# Designing a minibinder against bifunctional AAC/APH

The target was bifunctional AAC/APH from the Terrabacteria group.

Target sequence: MLVYEAGPITVRELEEKDEWSLASWLSNPDVLQYYGGRDHPHDVERVREHFYVDDDETRCIIEYEGKPIGYIQFYLLDEETLGEYGYGGSDSGGRTFATDQFIGKPDYWNRGIGTKLVTSMVDYLVFQRQADRIVMDPQAWNERAIACYEKCGFRKVRLLEKHEQHEGELRDCWIMEYRAERN

Starting minibinder: SFIEKLKALLEELIDVFVDEGEEEFEKEIIKVVNSLSEEEKKEFLKEVHERDGEELYEMLESLLKGVNVSEEEKKKIMRSIMRNFLKLYIDLQK

The predicted pose of the binder on its target:
Amino acid sequence: MLVYEAGPITVRELEEKDEWSLASWLSNPDVLQYYGGRDHPHDVERVREHFYVDDDETRCIIEYEGKPIGYIQFYLLDEETLGEYGYGGSDSGGRTFATDQFIGKPDYWNRGIGTKLVTSMVDYLVFQRQADRIVMDPQAWNERAIACYEKCGFRKVRLLEKHEQHEGELRDCWIMEYRAERN
Amino acid sequence: SFIEKLKALLEELIDVFVDEGEEEFEKEIIKVVNSLSEEEKKEFLKEVHERDGEELYEMLESLLKGVNVSEEEKKKIMRSIMRNFLKLYIDLQK
Repeated sequence: MLVYEAGPITVRELEEKDEWSLASWLSNPDVLQYYGGRDHPHDVERVREHFYVDDDETRCIIEYEGKPIGYIQFYLLDEETLGEYGYGGSDSGGRTFATDQFIGKPDYWNRGIGTKLVTSMVDYLVFQRQADRIVMDPQAWNERAIACYEKCGFRKVRLLEKHEQHEGELRDCWIMEYRAERN
Repeated sequence: SFIEKLKALLEELIDVFVDEGEEEFEKEIIKVVNSLSEEEKKEFLKEVHERDGEELYEMLESLLKGVNVSEEEKKKIMRSIMRNFLKLYIDLQK
């Protein structure tokens, strides 16, 4: 099912056939070093377990000029998850979405596509899904991704030290936040 | 080409699925994977790594076109082949 279109970018929900693309992307060490870890390649069974789950997440394929190139997911945070991101008490109001994404084909990196994707996702979530806030938790060493998100209006708001296991080490993550401004 | 040779080998094995079932078919797929030369392994790695496995996927779709089995059986054939191809790809990364 179509989620949104933005110029050359189409975002659509996962289909059964996409398990092959996901498995191929998540078995490529060049991709895994930034997403999931090179010590955890995915076969089709693992892809089914992790991505074909009946839950509240919206899991999508990113297409560029009609070709599948990557993956994006997002979900509306509930009260418990808001607390895990550090948004409790007076800061818990409104609609906050979390997102996670990657471009699974390295030939498509460093061409401005990541910026177009993040910008289009922000527009979709803010205007079509009524997001007041959008958050991400990139690992702090991933300077290229962080720079991309900053260009798109995200700001670092909290450092979570030793937050995520990656390739045998606990990695620091930045909580990065976009706040919607509706006049 | 490597892809055409691989398709021809797999086409010969479709009858094993039809005649003897999924378990025997997978045993034959494993034999095909284990019989690849070092040059063929390099071509396989190149196809999956550089082209994201796209030509392999298209070959598998082509292989199953016109095969007289149910859609459920086509999915089983496809998954058996793809499971073993991805295992090979992962093993070659070690």

Every structure and binding outcome here came from computation, not measurement.

## Around target W20 and S27

We began with D52E, E54L and M82E, and the design ranked lower than the starting template. Binder D52 had hydrogen-bonded to target S24 and W25, binder E54 had formed a salt bridge with target K67, and binder M82 had rested against target W20. Losing a charge pair or putting a carboxylate beside tryptophan may have been costly, but no reliable pose emerged to check this.

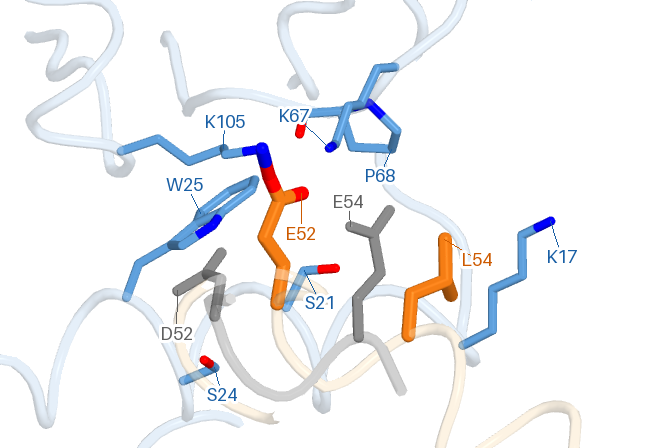
D52E and E54L near target S24, W25 and K67, with old side chains in gray, new ones in orange and target residues in blue. These views use one predicted model apiece and draw its polar contacts as dashes; a bond that most other predictions lack is treated as absent in the text.

With R79I, Y89H and Q93M, computed binding went down. Binder R79 had sat near the like-charged target R48, while binder Y89 and Q93 had covered target S27, N28 and P29. The new placement was uncertain, but any relief from repulsion apparently failed to offset the other changes.

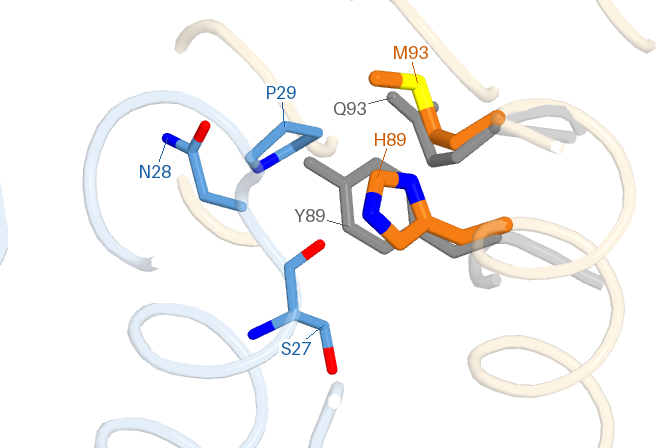
Y89H and Q93M, overlaid on the template's pose, beside target S27, N28 and P29.

The combination E54Q, L86A and Y89G was computed to be unfavorable. It removed the charge facing target K67 and cut back the side chains touching target A23, S27 and N28. Glycine also tends to destabilize helices, though without a dependable pose these explanations could not be separated.

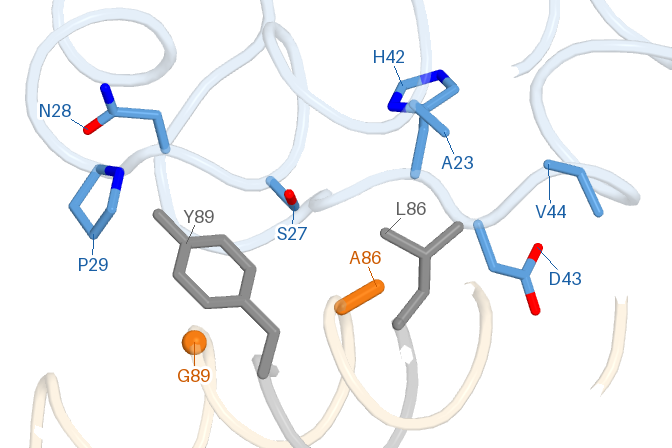
L86A and Y89G with target A23, S27 and N28.

Next came E54R, Y57I and R79K, which scored below the template. Arginine reversed the charge that had paired with target K67, isoleucine replaced an aromatic ring lying against target W20, and lysine kept position 79 positive. Repulsion and poorer packing were plausible, although the binder could not be placed with confidence.

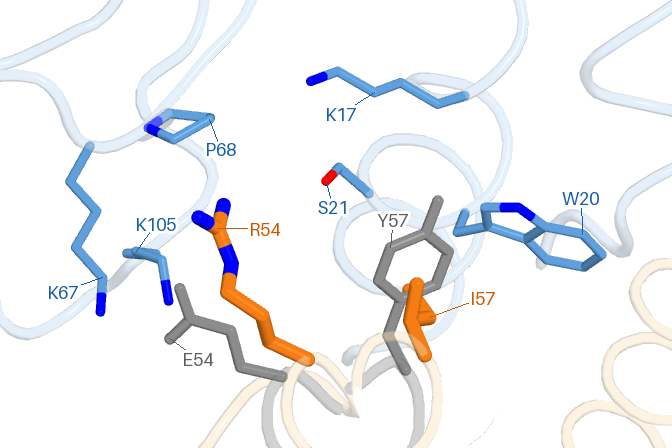
E54R and Y57I, superimposed on the template's pose, near target W20 and K67.

Pairing Y57I with I90H was predicted to weaken binding. Besides giving up the ring beside target W20, this put a more polar residue where binder I90 had met target S27 and P41. The binding mode was unresolved, and either substitution could have been responsible.

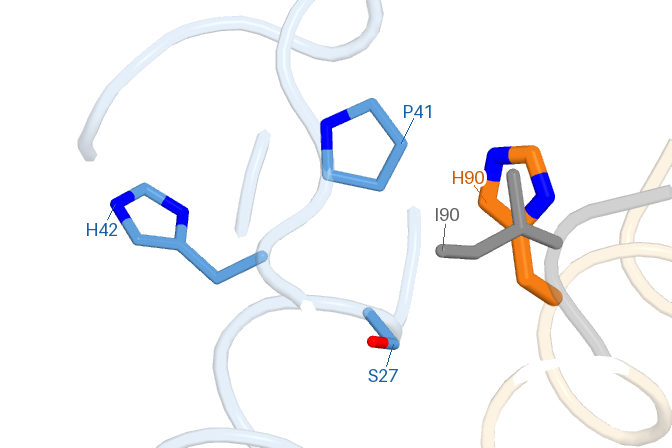
I90H beside target S27, P41 and H42.

## The binder loop and helix 5

A design carrying D52E, K75Q and Y89H ranked lower. It lengthened the loop side chain that had bonded to target S24 and W25, neutralized the partner of target E16, and shrank the ring over target S27 and N28. No trustworthy complex showed what replaced those interactions.

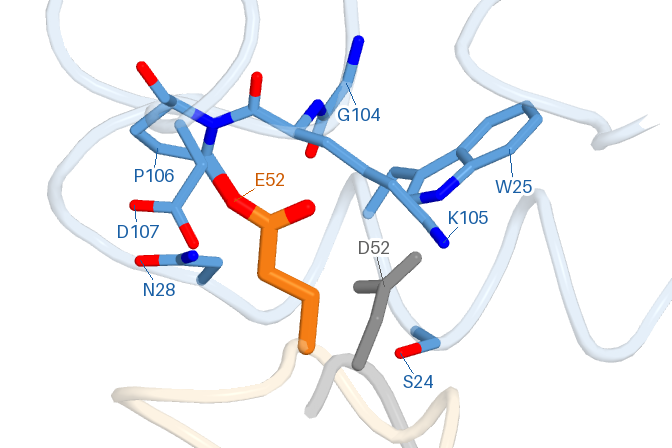
D52E near target S24, W25 and K105.

D52N, M82I and L86F left computed binding about the same, and the template stayed. Binder N52 kept a hydrogen bond to target W25, lost the one to S24, and added bonds to target K105 and, through backbone atoms, W20 and P68. Binder I82 reached target V44 as well as W20, and binder F86 spread beyond target A23 to W20, S24, D43 and V44. However, binder Y89 lost touch with target N28, and binder I90 with target P41, so gains and losses may have canceled.

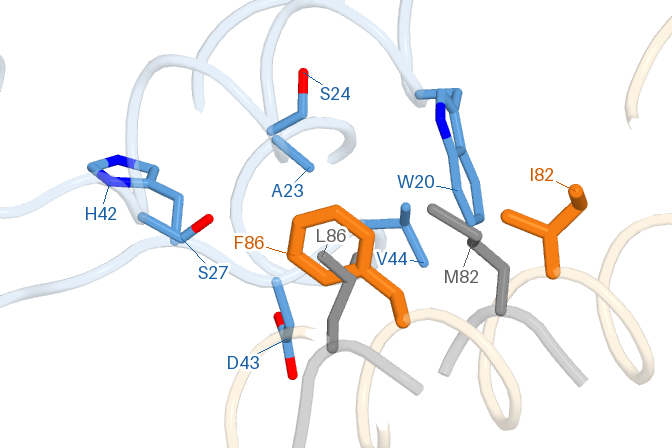
L86F and M82I among target W20, A23, D43 and V44.

Computed binding fell with D52M, M82L and I90M. Methionine was a poor stand-in for aspartate's hydrogen bonds to target S24 and W25, and the other substitutions reshaped side chains that had touched target W20, S27 and P41. The pose was too uncertain to say more.

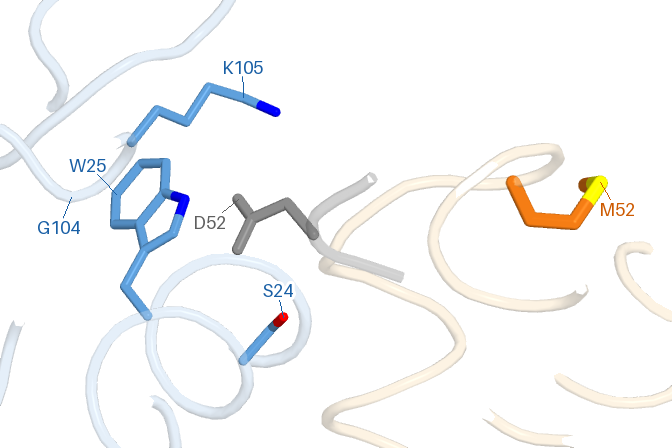
D52M, placed on the template's pose, with target S24, W25 and K105.

M78D, Y89T and Q93L together scored below the template. Aspartate introduced charge where binder M78 had leaned on target W20, threonine offered target S27 and N28 less surface than tyrosine, and leucine replaced the amide beside target P29. Poorer packing was a reasonable guess, with no firm pose to support it.

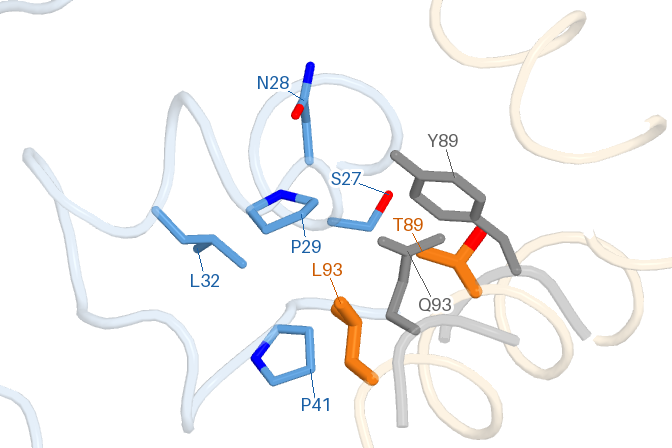
Q93L and Y89T next to target S27, N28 and P29.

The substitutions R51L, D52H and Y89E were predicted to weaken binding. Binder R51 had only grazed target K105, so disturbing the hydrogen bonds of binder D52 or removing the ring of binder Y89 seemed the likelier cause. Again, the binder found no convincing position.

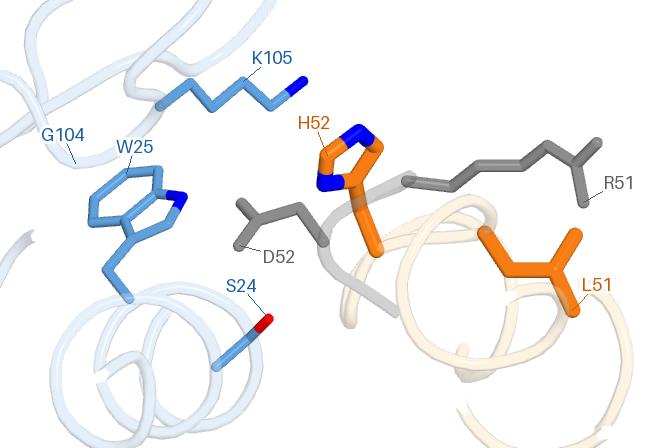
D52H and R51L near target S24, W25 and K105.

## The patch at target D43, V44 and E45

With R83Q and L86I, computed binding went up sharply, and this design became the template. Binder R83 had formed a salt bridge with target E45. Glutamine instead nestled against target D43, V44 and E45, hydrogen-bonding to D43 and to the backbone of the other two. Binder I86 kept the contact with target A23 and added D43, which binder K87 now touched too, while binder R79 settled against target R48. A shorter, neutral amide, able to donate and accept hydrogen bonds, may have let the helix seat more closely, although neither substitution was tested alone.

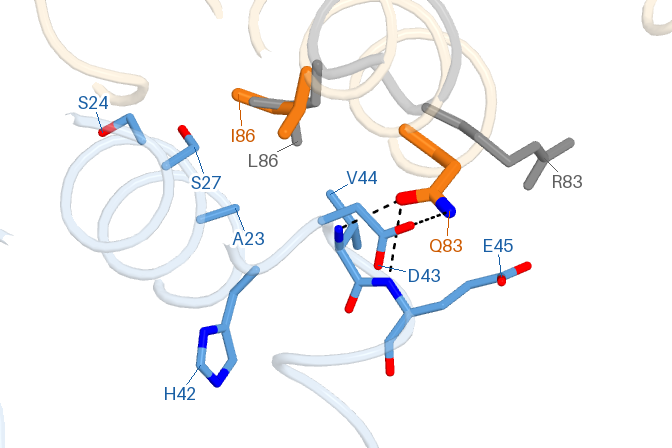
L86I and R83Q with target A23, D43, V44 and E45.

On that template, L60M, M82A and I90Y ranked lower. Binder M60 reached target W20, where leucine had made no lasting contact, but binder A82 lost target V44 and binder Y90 lost target D43. Binder Q83 also stopped packing against target V44, and the backbone of binder G53 lost its hydrogen bond to target S24. These losses probably outweighed the gain.

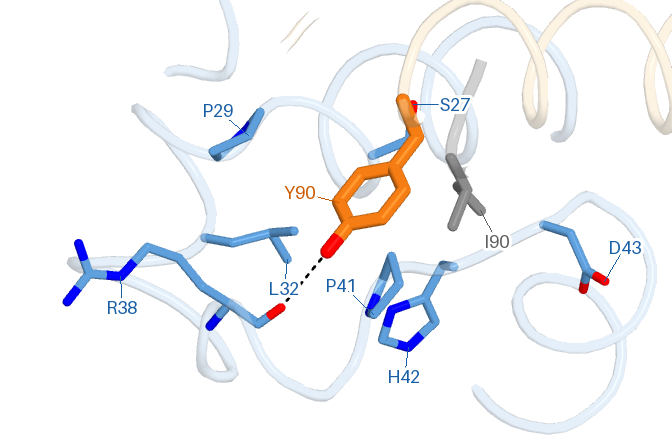
I90Y beside target S27, P41 and D43.

L60E, Q83N and Q93L were computed to be strongly unfavorable. Asparagine, one carbon shorter than glutamine, may have fallen short of the hydrogen bonds at target D43 to E45. Leucine could not keep the bond from binder Q93 to the backbone of target S27, and glutamate put charge at a formerly hydrophobic position. With no reliable pose, the cause stayed open.

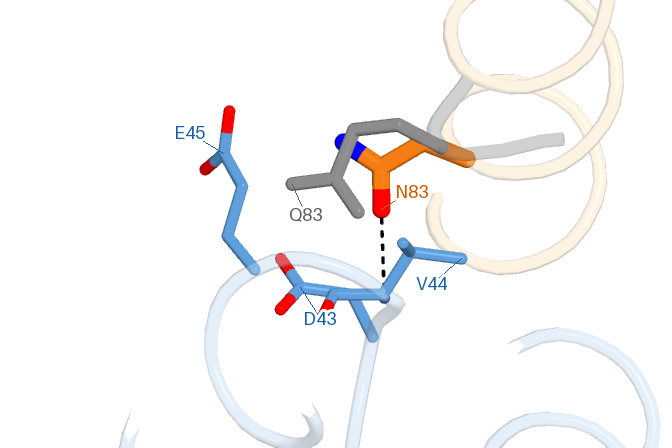
Q83N facing target D43, V44 and E45.

## Along helix 5, from target R48 to P29

We then saw R79E and Y89Q score below the template. Binder R79 had paired with target E19 while lying near target R48. Glutamate paired with R48 but lay near E19, trading one repulsion for another. Binder Q89 kept touching target S27 and gained hydrogen bonds to it and to the backbone of S24. Meanwhile, binder Q83 met target W20 but let go of target D43, which may help explain the decline.

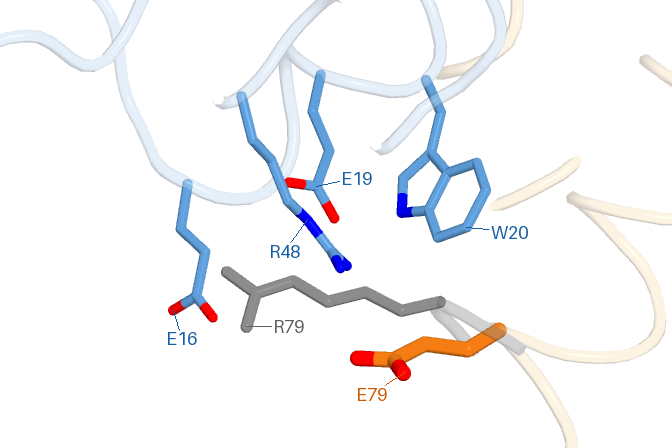
R79E among target E16, E19, W20 and R48.

R51I, M82Q and Q93N were predicted to strengthen binding and were carried forward. Binder position 51 had no stable target contact before or after. Binder Q82 lay against target W20 and V44 as methionine had, and binder N93 stayed on target P29 but lost the hydrogen bond to the backbone of target S27. A salt bridge appeared between binder E55 and target K67, while the one between binder K75 and target E16 disappeared. These contacts did not clearly explain the improvement.

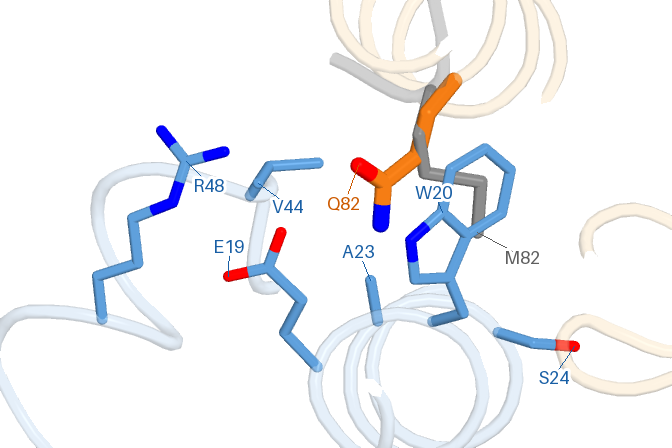
M82Q with target W20, A23 and V44.

## The whole interface

The best design combined R51I, M82Q, R83Q, L86I and Q93N. It ranked far higher than the starting design, and its interface was modelled with confidence.

Final sequence: SFIEKLKALLEELIDVFVDEGEEEFEKEIIKVVNSLSEEEKKEFLKEVHEIDGEELYEMLESLLKGVNVSEEEKKKIMRSIQQNFIKLYIDLNK

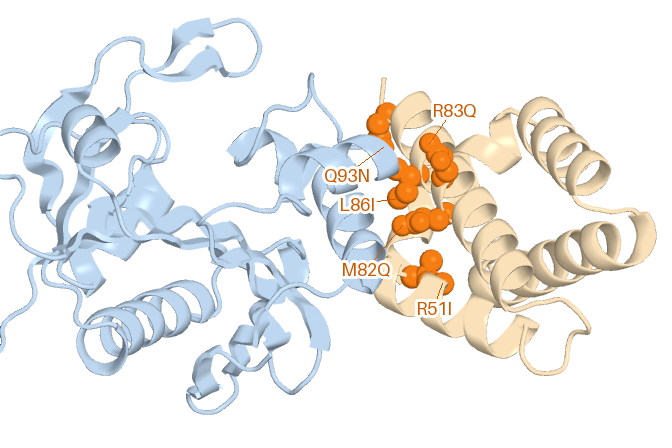
The final complex, with the target in pale blue, the binder in pale orange and side chains that differ from the start as orange spheres.

So what did this target want? The predictions favored surrounding target W20 with the binder's hydrophobic L56, Y57, L60 and M78, along with the neutral Q82. They favored acidic side chains at binder positions 52, 54 and 55 opposite target K67, with D52 also reaching target K105. Along helix 5, binder I86 met target A23, binder I90 met target S27, P41 and D43, and the aromatic Y89 and small amide N93 of the binder covered target S27 to P29.

Glutamine at binder position 83, together with isoleucine at 86, brought the largest predicted gain, although Q83 was not among the final model's main contacts.

The predictions went against designs that put acids at binder positions 60, 78, 79 or 82, removed the acid at 54, or replaced binder Y57, Y89 or I90. Because substitutions always came in groups, these were cautions about combinations rather than verdicts on single residues.